Student: How does a binder cover a greasy patch bordered by charged side chains? That is the problem at this site on SufU, the Fe-S cluster assembly sulfur transfer protein of Pseudostreptobacillus hongkongensis.

The target: MNLEKLYQQTILEYNRSDLKKEIDDPTDVERGHNPSCGDDLSLVLKIDGNKIVDASFLGNGCAISTASSAILVELIKDKDVDFAKKLVTAFFKMMKSESLTEDERNILGNSEILEITKDMPARIKCSTLSWHSLKVILEKY

The starting minibinder: NDEFTDSEDGKRLKRYAGFALLVLEEIDDEDEFEEFLEAIERAMKRFAERIIRILRRAWKEKKAQ

The predicted pose of the binder on its target:
């Protein structure tokens, strides 16, 4: 495995244009801002009934907050709101080192890799930025 | 081997490694690097425990044959 190639592939994967697009007539836009590292990312959703029919993130973030936002968008697109609520609950349990059921671990999907940052005080705010935005949005539903 | 690399566990390990490289690039001091290495160690222990569980189940099935 070539580490430089893996790094570049990872950068490209989390910066794909289909994850960072404008959405026509979005139902929800929630800004996340971390003044300590300068992250300023907005989570953009289009929710129709109980389904998240489109999702993206826009703005400027560090590599960690960009990766976290990309993973979040991929996990919730085309899912219902109830799934997204369970996902957010499981994610914050993981980041707080609370015990997870097997079902909760399965719901996390690719977001499980973000656990690396939970004990890194300088980085955990980056990893959770868009997840806090999602939590705020979902309180309305 | 090559089968592991293409497996679901191999893909999961690749995702962890890719993200770990992103985190490493953001780290700017020795104390944070040591925190990072401890976090990686914990993640690798979880992978090892999963592999051990898989191997125990496979052994049990083999013995039942």
């Amino acid at each position: 495995m070539n580490l430089e190639k893996l790094y570049q592939q990872t950068i490209l994967e989390y910066n794909r244009s289909d994850l960072k697009k404008e959405i026509d007539d979005p139902t929800d836009v929630e800004r996340g801002h971390n003044p300590s590292c300068g992250d300023d990312l907005s989570l953009v959703l289009k929710i129709d009934g109980n389904k998240i029919v489109d999702a993206s993130f826009l703005g400027n973030g560090c590599a960690i907050s960009t990766a976290s936002s990309a993973i979040l968008v991929e996990l919730i697109k085309d899912k219902d709101v109830d799934f997204a609520k369970k996902l957010v609950t499981a994610f914050f349990k993981m980041m707080k080192s609370e015990s997870l059921t097997e079902d909760e671990r399965n719901i996390l999907g690719n977001s499980e890799i973000l656990e690396i940052t939970k004990d890194m005080p300088a980085r955990i705010k980056c990893s959770t930025l868009s997840w806090h935005s999602l939590k705020v949005i979902l309180e309305k539903y | 081997n090559d089968e592991f690399t293409d497996s679901e566990d191999g893909k999961r390990l690749k995702r962890y490694a890719g993200f770990a490289l992103l985190v490493l690039e953001e780290i700017d001091d020795e104390d944070e690097f040591e925190e990072f290495l401890e976090a990686i160690e914990r993640a690798m222990k979880r992978f090892a425990e999963r592999i051990i569980r898989i191997l125990r189940r496979a052994w049990k099935e083999k013995k039942a044959q």

Tutor: The binder lays two helices against the patch, which includes target Ile64, Ile113 and Ile116, with Glu112, Asp119 and Arg123 at its edge. All structures and shifts in binding here are predictions, not measurements.

Student: The first round changes binder phenylalanine 36, which rests on target Ile116 and Met120, to leucine. What happens?

Tutor: The predicted effect is positive, so this becomes the parent, the design that further changes build on. Leu36 only grazes target Ile116, and the contacts don't explain the gain.

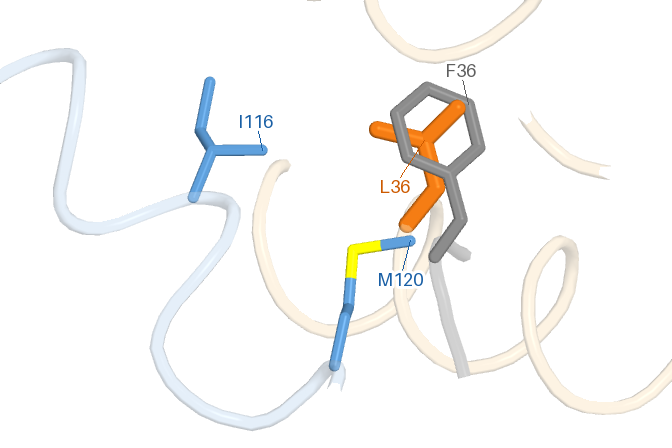
Phenylalanine 36 to leucine near target Ile116 and Met120, with the old side chain gray, the new one orange and target residues blue. In every panel, a dashed line is a polar contact in that particular model; the text counts only contacts that most of the models share.

Student: What about tyrosine 16 to arginine, glycine 18 to valine and leucine 36 to histidine? The tyrosine meets target Glu112, Ile113 and Ile116; the others make glancing contacts.

Tutor: They are predicted to diminish binding greatly. No reliable bound arrangement emerges, so the cause is unclear.

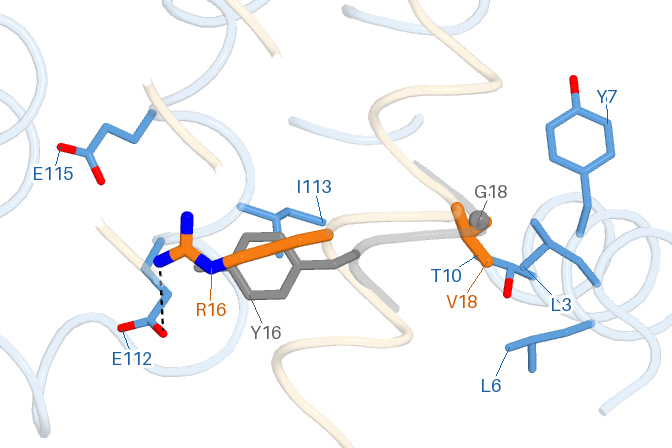
Tyrosine 16 to arginine and glycine 18 to valine, near target Leu6, Thr10 and Ile113.

Student: Next come arginine 15 to tyrosine, tyrosine 16 to lysine and phenylalanine 19 to serine. The arginine hydrogen-bonds to target Asn110, while the phenylalanine nestles among target Ile64, Ala67, Ile113, Leu114, Ile116 and Thr117.

Tutor: The predicted effect is strongly negative. Tyr15 and Ser19 reach only target Ile113, and Lys16 has no lasting partner. Emptying the phenylalanine's nonpolar pocket probably contributes.

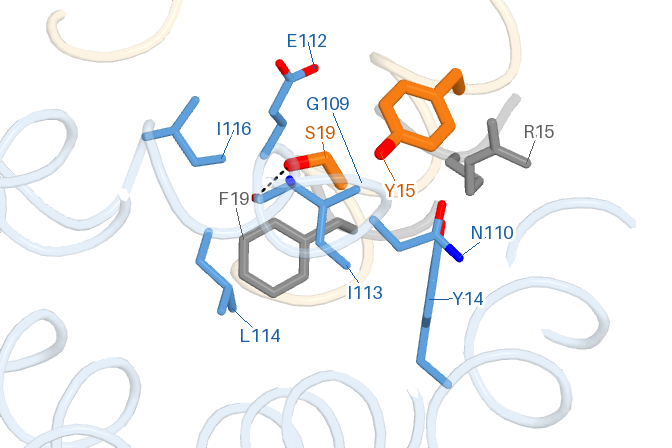
Phenylalanine 19 to serine and arginine 15 to tyrosine, near target Asn110 and Ile113.

Student: And alanine 43, which has no stable target contact, to asparagine?

Tutor: That is predicted to diminish binding. Asn43 skims target Glu115 and Ile116, while binder Ile40 leaves target Ile116. In this parent, the amide may disturb packing without earning hydrogen bonds.

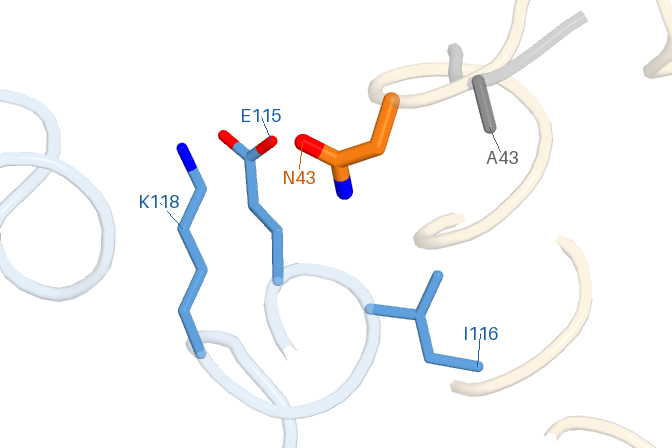
Alanine 43 to asparagine, near target Glu115, Ile116 and Lys118.

Student: Take alanine 17 to arginine, leucine 21 to tryptophan and leucine 36 to methionine. Ala17 brushes target Leu6, Leu21 lies against target Leu6 and Tyr7, and Leu36 grazes target Ile116.

Tutor: The predicted effect is sharply negative. All three gain contacts, with Trp21 reaching target Leu3, but binder Arg15 abandons target Asn110. The extra bulk may shift the first helix.

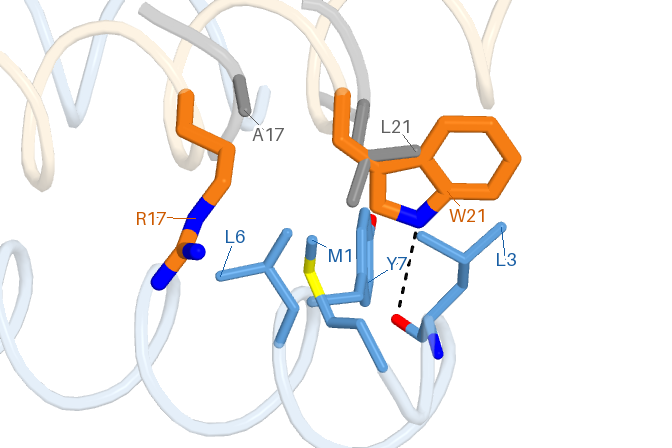
Leucine 21 to tryptophan and alanine 17 to arginine, near target Met1, Leu3 and Leu6.

Student: How about arginine 12 to methionine, phenylalanine 19 to serine and glutamate 35 to histidine? Arg12 pairs with target Glu112, Phe19 fills its pocket, and Glu35 sits near the like-charged target Asp119.

Tutor: Together they are predicted to diminish binding severely. His35 hydrogen-bonds to the backbone of target Asp119, but the lost salt bridge and vacated pocket likely outweigh that.

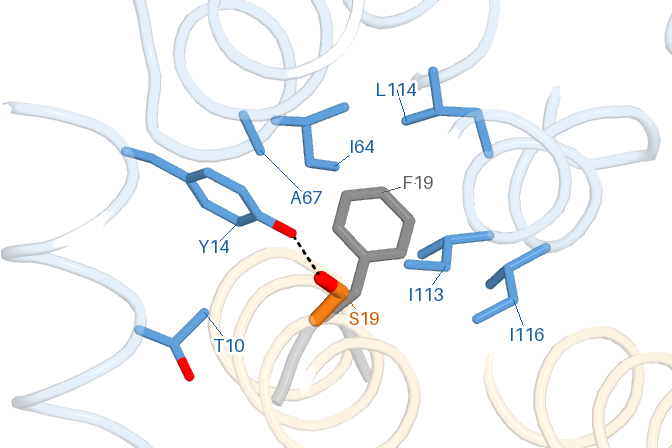
Phenylalanine 19 to serine, near target Tyr14, Ile64 and Ile113.

Student: Suppose the changes are phenylalanine 19 to isoleucine in the pocket, leucine 21 to tyrosine beside target Leu6, and aspartate 28, which pairs with target Arg123, to serine.

Tutor: The predicted effect is negative. Ile19 keeps only target Ile113 and Ile116, Tyr21 trades target Leu6 for Leu3, and the salt bridge goes. Being nonpolar may not suffice for that pocket.

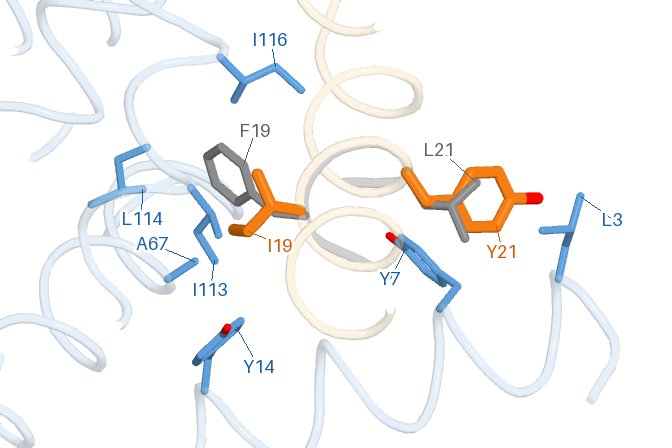
Phenylalanine 19 to isoleucine and leucine 21 to tyrosine, near target Tyr7, Ile113 and Ile116.

Student: What of arginine 46 to lysine? The arginine pairs with target Glu115, close to target Arg105.

Tutor: The predicted effect is neutral, and the parent stays. Lysine keeps the salt bridge, so either cation seems to serve.

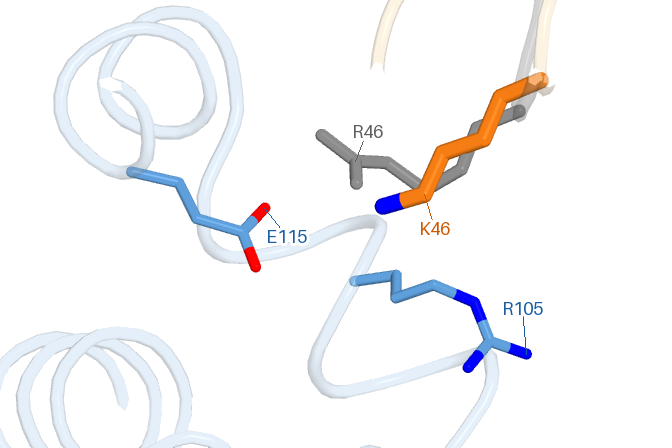
Arginine 46 to lysine, near target Arg105 and Glu115.

Student: Now alanine 17 to serine, beside target Leu6, with phenylalanine 19 to serine in the pocket and leucine 22 to phenylalanine. The leucine touches target Tyr7, Thr10, Ile11, Tyr14 and Ala63.

Tutor: This is predicted to diminish binding greatly, leaving no dependable placement on the target. Altering two well-packed side chains together is a plausible cause.

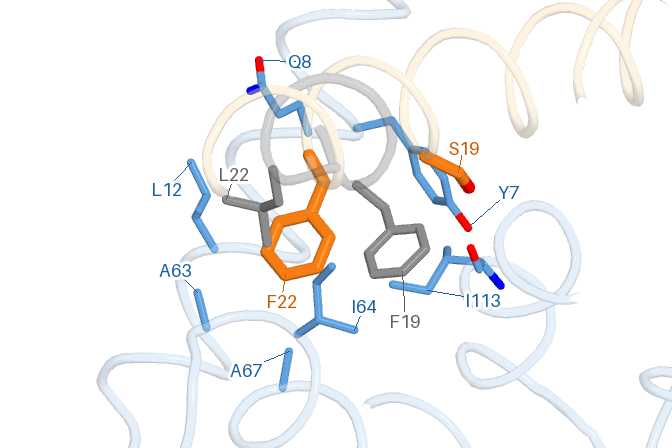
Leucine 22 to phenylalanine and phenylalanine 19 to serine, near target Tyr7, Ile64 and Ile113.

Student: And phenylalanine 19 to tryptophan in the same pocket, with leucine 21 to isoleucine and leucine 22 to alanine, both on target Tyr7?

Tutor: The predicted effect is again very negative, and the complex too uncertain to read. Tryptophan may be too large, or alanine too small.

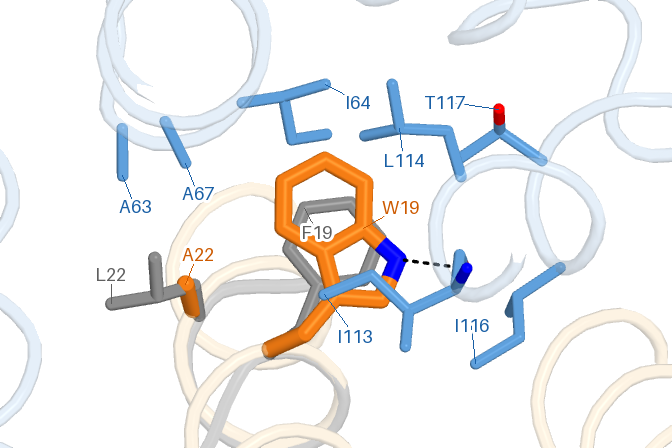
Phenylalanine 19 to tryptophan and leucine 22 to alanine, near target Ala63, Ile64 and Ile113.

Student: Does isoleucine 40 to leucine matter? The isoleucine leans on target Ile116.

Tutor: Predicted binding is about the same. Leucine touches that residue more lightly, suggesting some slack here.

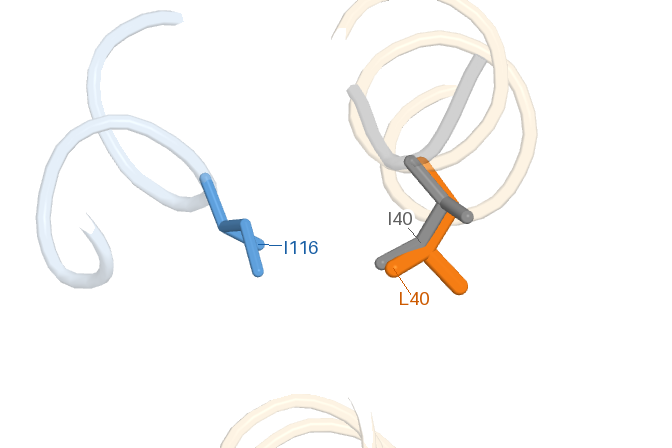
Isoleucine 40 to leucine, near target Ile116.

Student: Consider leucine 22 to isoleucine and glutamate 25 to asparagine, both on target Tyr7, plus arginine 46 to lysine, opposite target Glu115.

Tutor: The predicted effect is neutral. Ile22 keeps leucine's partners and adds target Ile64, and Asn25 hydrogen-bonds to target Tyr7, but Lys46 makes no salt bridge. Gains and losses may cancel.

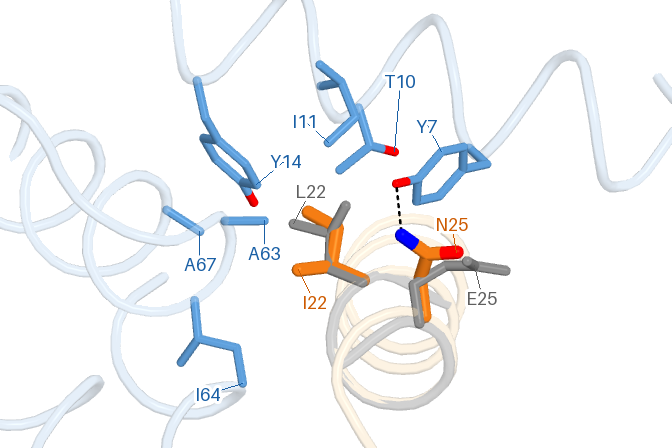
Leucine 22 to isoleucine and glutamate 25 to asparagine, near target Tyr7, Ile11 and Ile64.

Student: What follows from tyrosine 16 to glutamate, isoleucine 40 to glycine and arginine 42 to methionine? The first two share target Ile116, and the arginine pairs with target Asp119.

Tutor: They are predicted to diminish binding. Glu16 retains only target Ile113, and the other two lose their hold. Reduced nonpolar cover and the missing salt bridge could both matter.

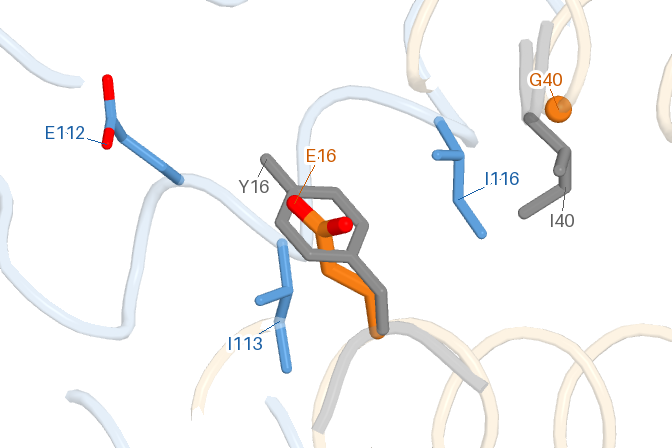
Tyrosine 16 to glutamate and isoleucine 40 to glycine, near target Glu112, Ile113 and Ile116.

Student: And valine 23, against target Ile64 and Met120, to leucine?

Tutor: Predicted binding hardly moves. Leucine reaches target Ile116, Thr117 and Arg123, but its neighbours release target Ala63, perhaps an even trade.

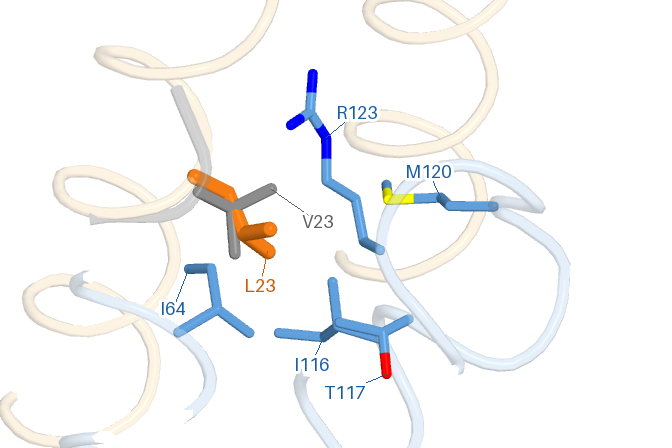
Valine 23 to leucine, near target Ile64, Thr117 and Met120.

Student: Next are tyrosine 16 to phenylalanine, glutamate 26 to methionine and alanine 43 to asparagine. Tyr16 covers target Glu112, Ile113 and Ile116, Glu26 touches target Ile64 and hydrogen-bonds to the backbone of target Ala63, and Ala43 lacks a partner.

Tutor: These are predicted to boost binding greatly, and all three join Leu36 in the new parent. Phe16 stays on target Glu112 and Ile113. Met26 lies against target Cys62, Ile64 and Arg123, possibly avoiding the cost of burying a charge. Asn43 now hydrogen-bonds to target Lys118 and Asp119, though alone it is unfavorable. No single change can take the credit.

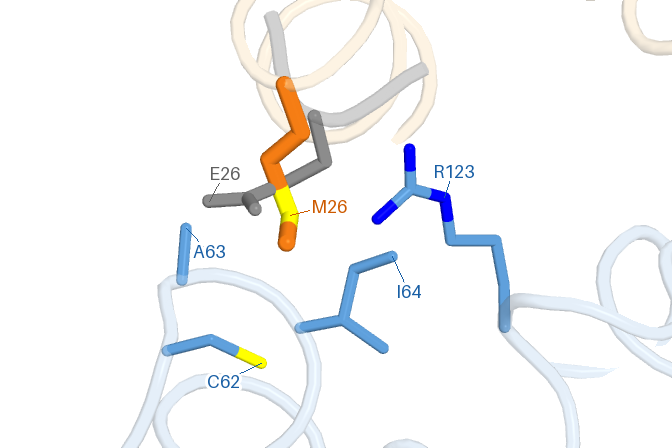
Glutamate 26 to methionine, near target Cys62, Ile64 and Arg123.

Student: From that parent, what about phenylalanine 19 to methionine in the pocket, leucine 21 to methionine on target Leu6, and arginine 57 to tyrosine? The arginine touches target Leu3 and hydrogen-bonds to the backbone of target Met1.

Tutor: The predicted effect is negative. Met19 misses target Ile64, Ala67 and Thr117, Met21 makes only light contact, and Tyr57 loses the hydrogen bond. Each could loosen the fit.

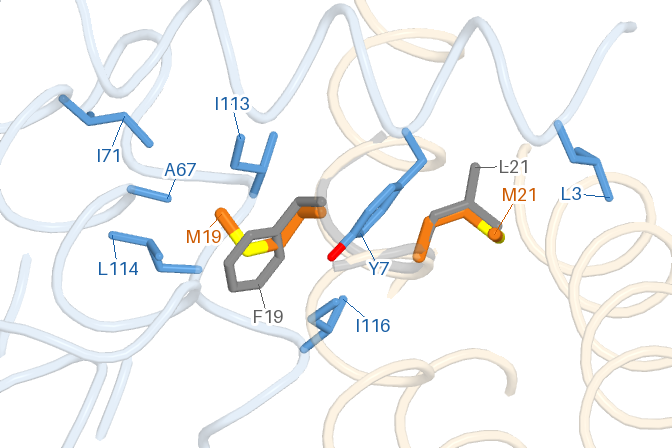
Phenylalanine 19 to methionine and leucine 21 to methionine, near target Tyr7, Ala67 and Ile113.

Student: And glycine 18 to tryptophan, asparagine 43 to tryptophan and arginine 57 to valine? The glycine skims target Leu6 and Thr10; the others make the hydrogen bonds just described.

Tutor: They are predicted to diminish binding substantially. Trp18 spreads over target Leu6, Tyr7, Thr10, Tyr14 and Ala67, but Trp43 and Val57 lose those bonds. The added ring may wedge the helix out of place.

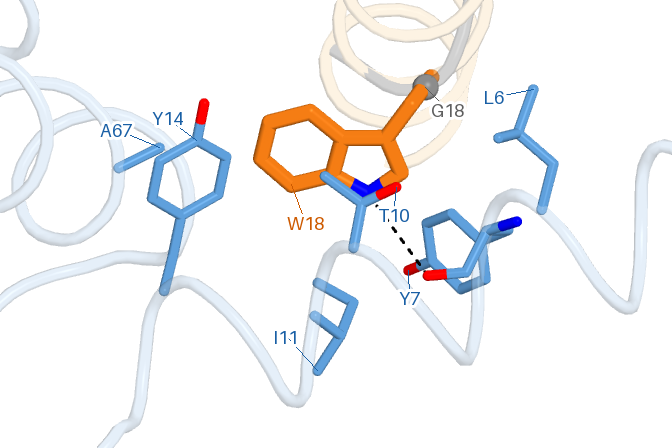
Glycine 18 to tryptophan, near target Leu6, Thr10 and Tyr14.

Student: Which design comes out best?

Tutor: The one with Phe16, Met26, Leu36 and Asn43, predicted to bind far better than the start: NDEFTDSEDGKRLKRFAGFALLVLEMIDDEDEFEELLEAIERNMKRFAERIIRILRRAWKEKKAQ

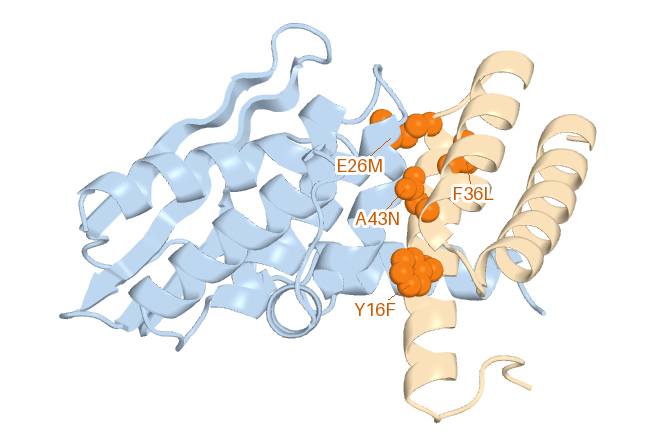
The final complex, with the target pale blue, the binder pale orange and side chains that differ from the start as orange spheres.

Student: So what does this target want?

Tutor: The predictions favor a nonpolar face on the binder's first helix: Phe19 in the pocket around target Ile64 and Ile113, leucine or isoleucine at 22 against target Tyr7 and Ile11, an aromatic ring at 16, and methionine at 26. Much of that evidence comes from grouped changes.

On the second helix, they favor leucine over phenylalanine at 36, an aliphatic side chain at 40, and polar partners for the charged edge, such as Arg42 and, in the right company, Asn43. They argue against replacing Phe19, crowding positions 17, 18 and 21 with bulky residues, or putting a charge at 16. Extra contacts alone are a poor guide, since they often come at the expense of existing ones.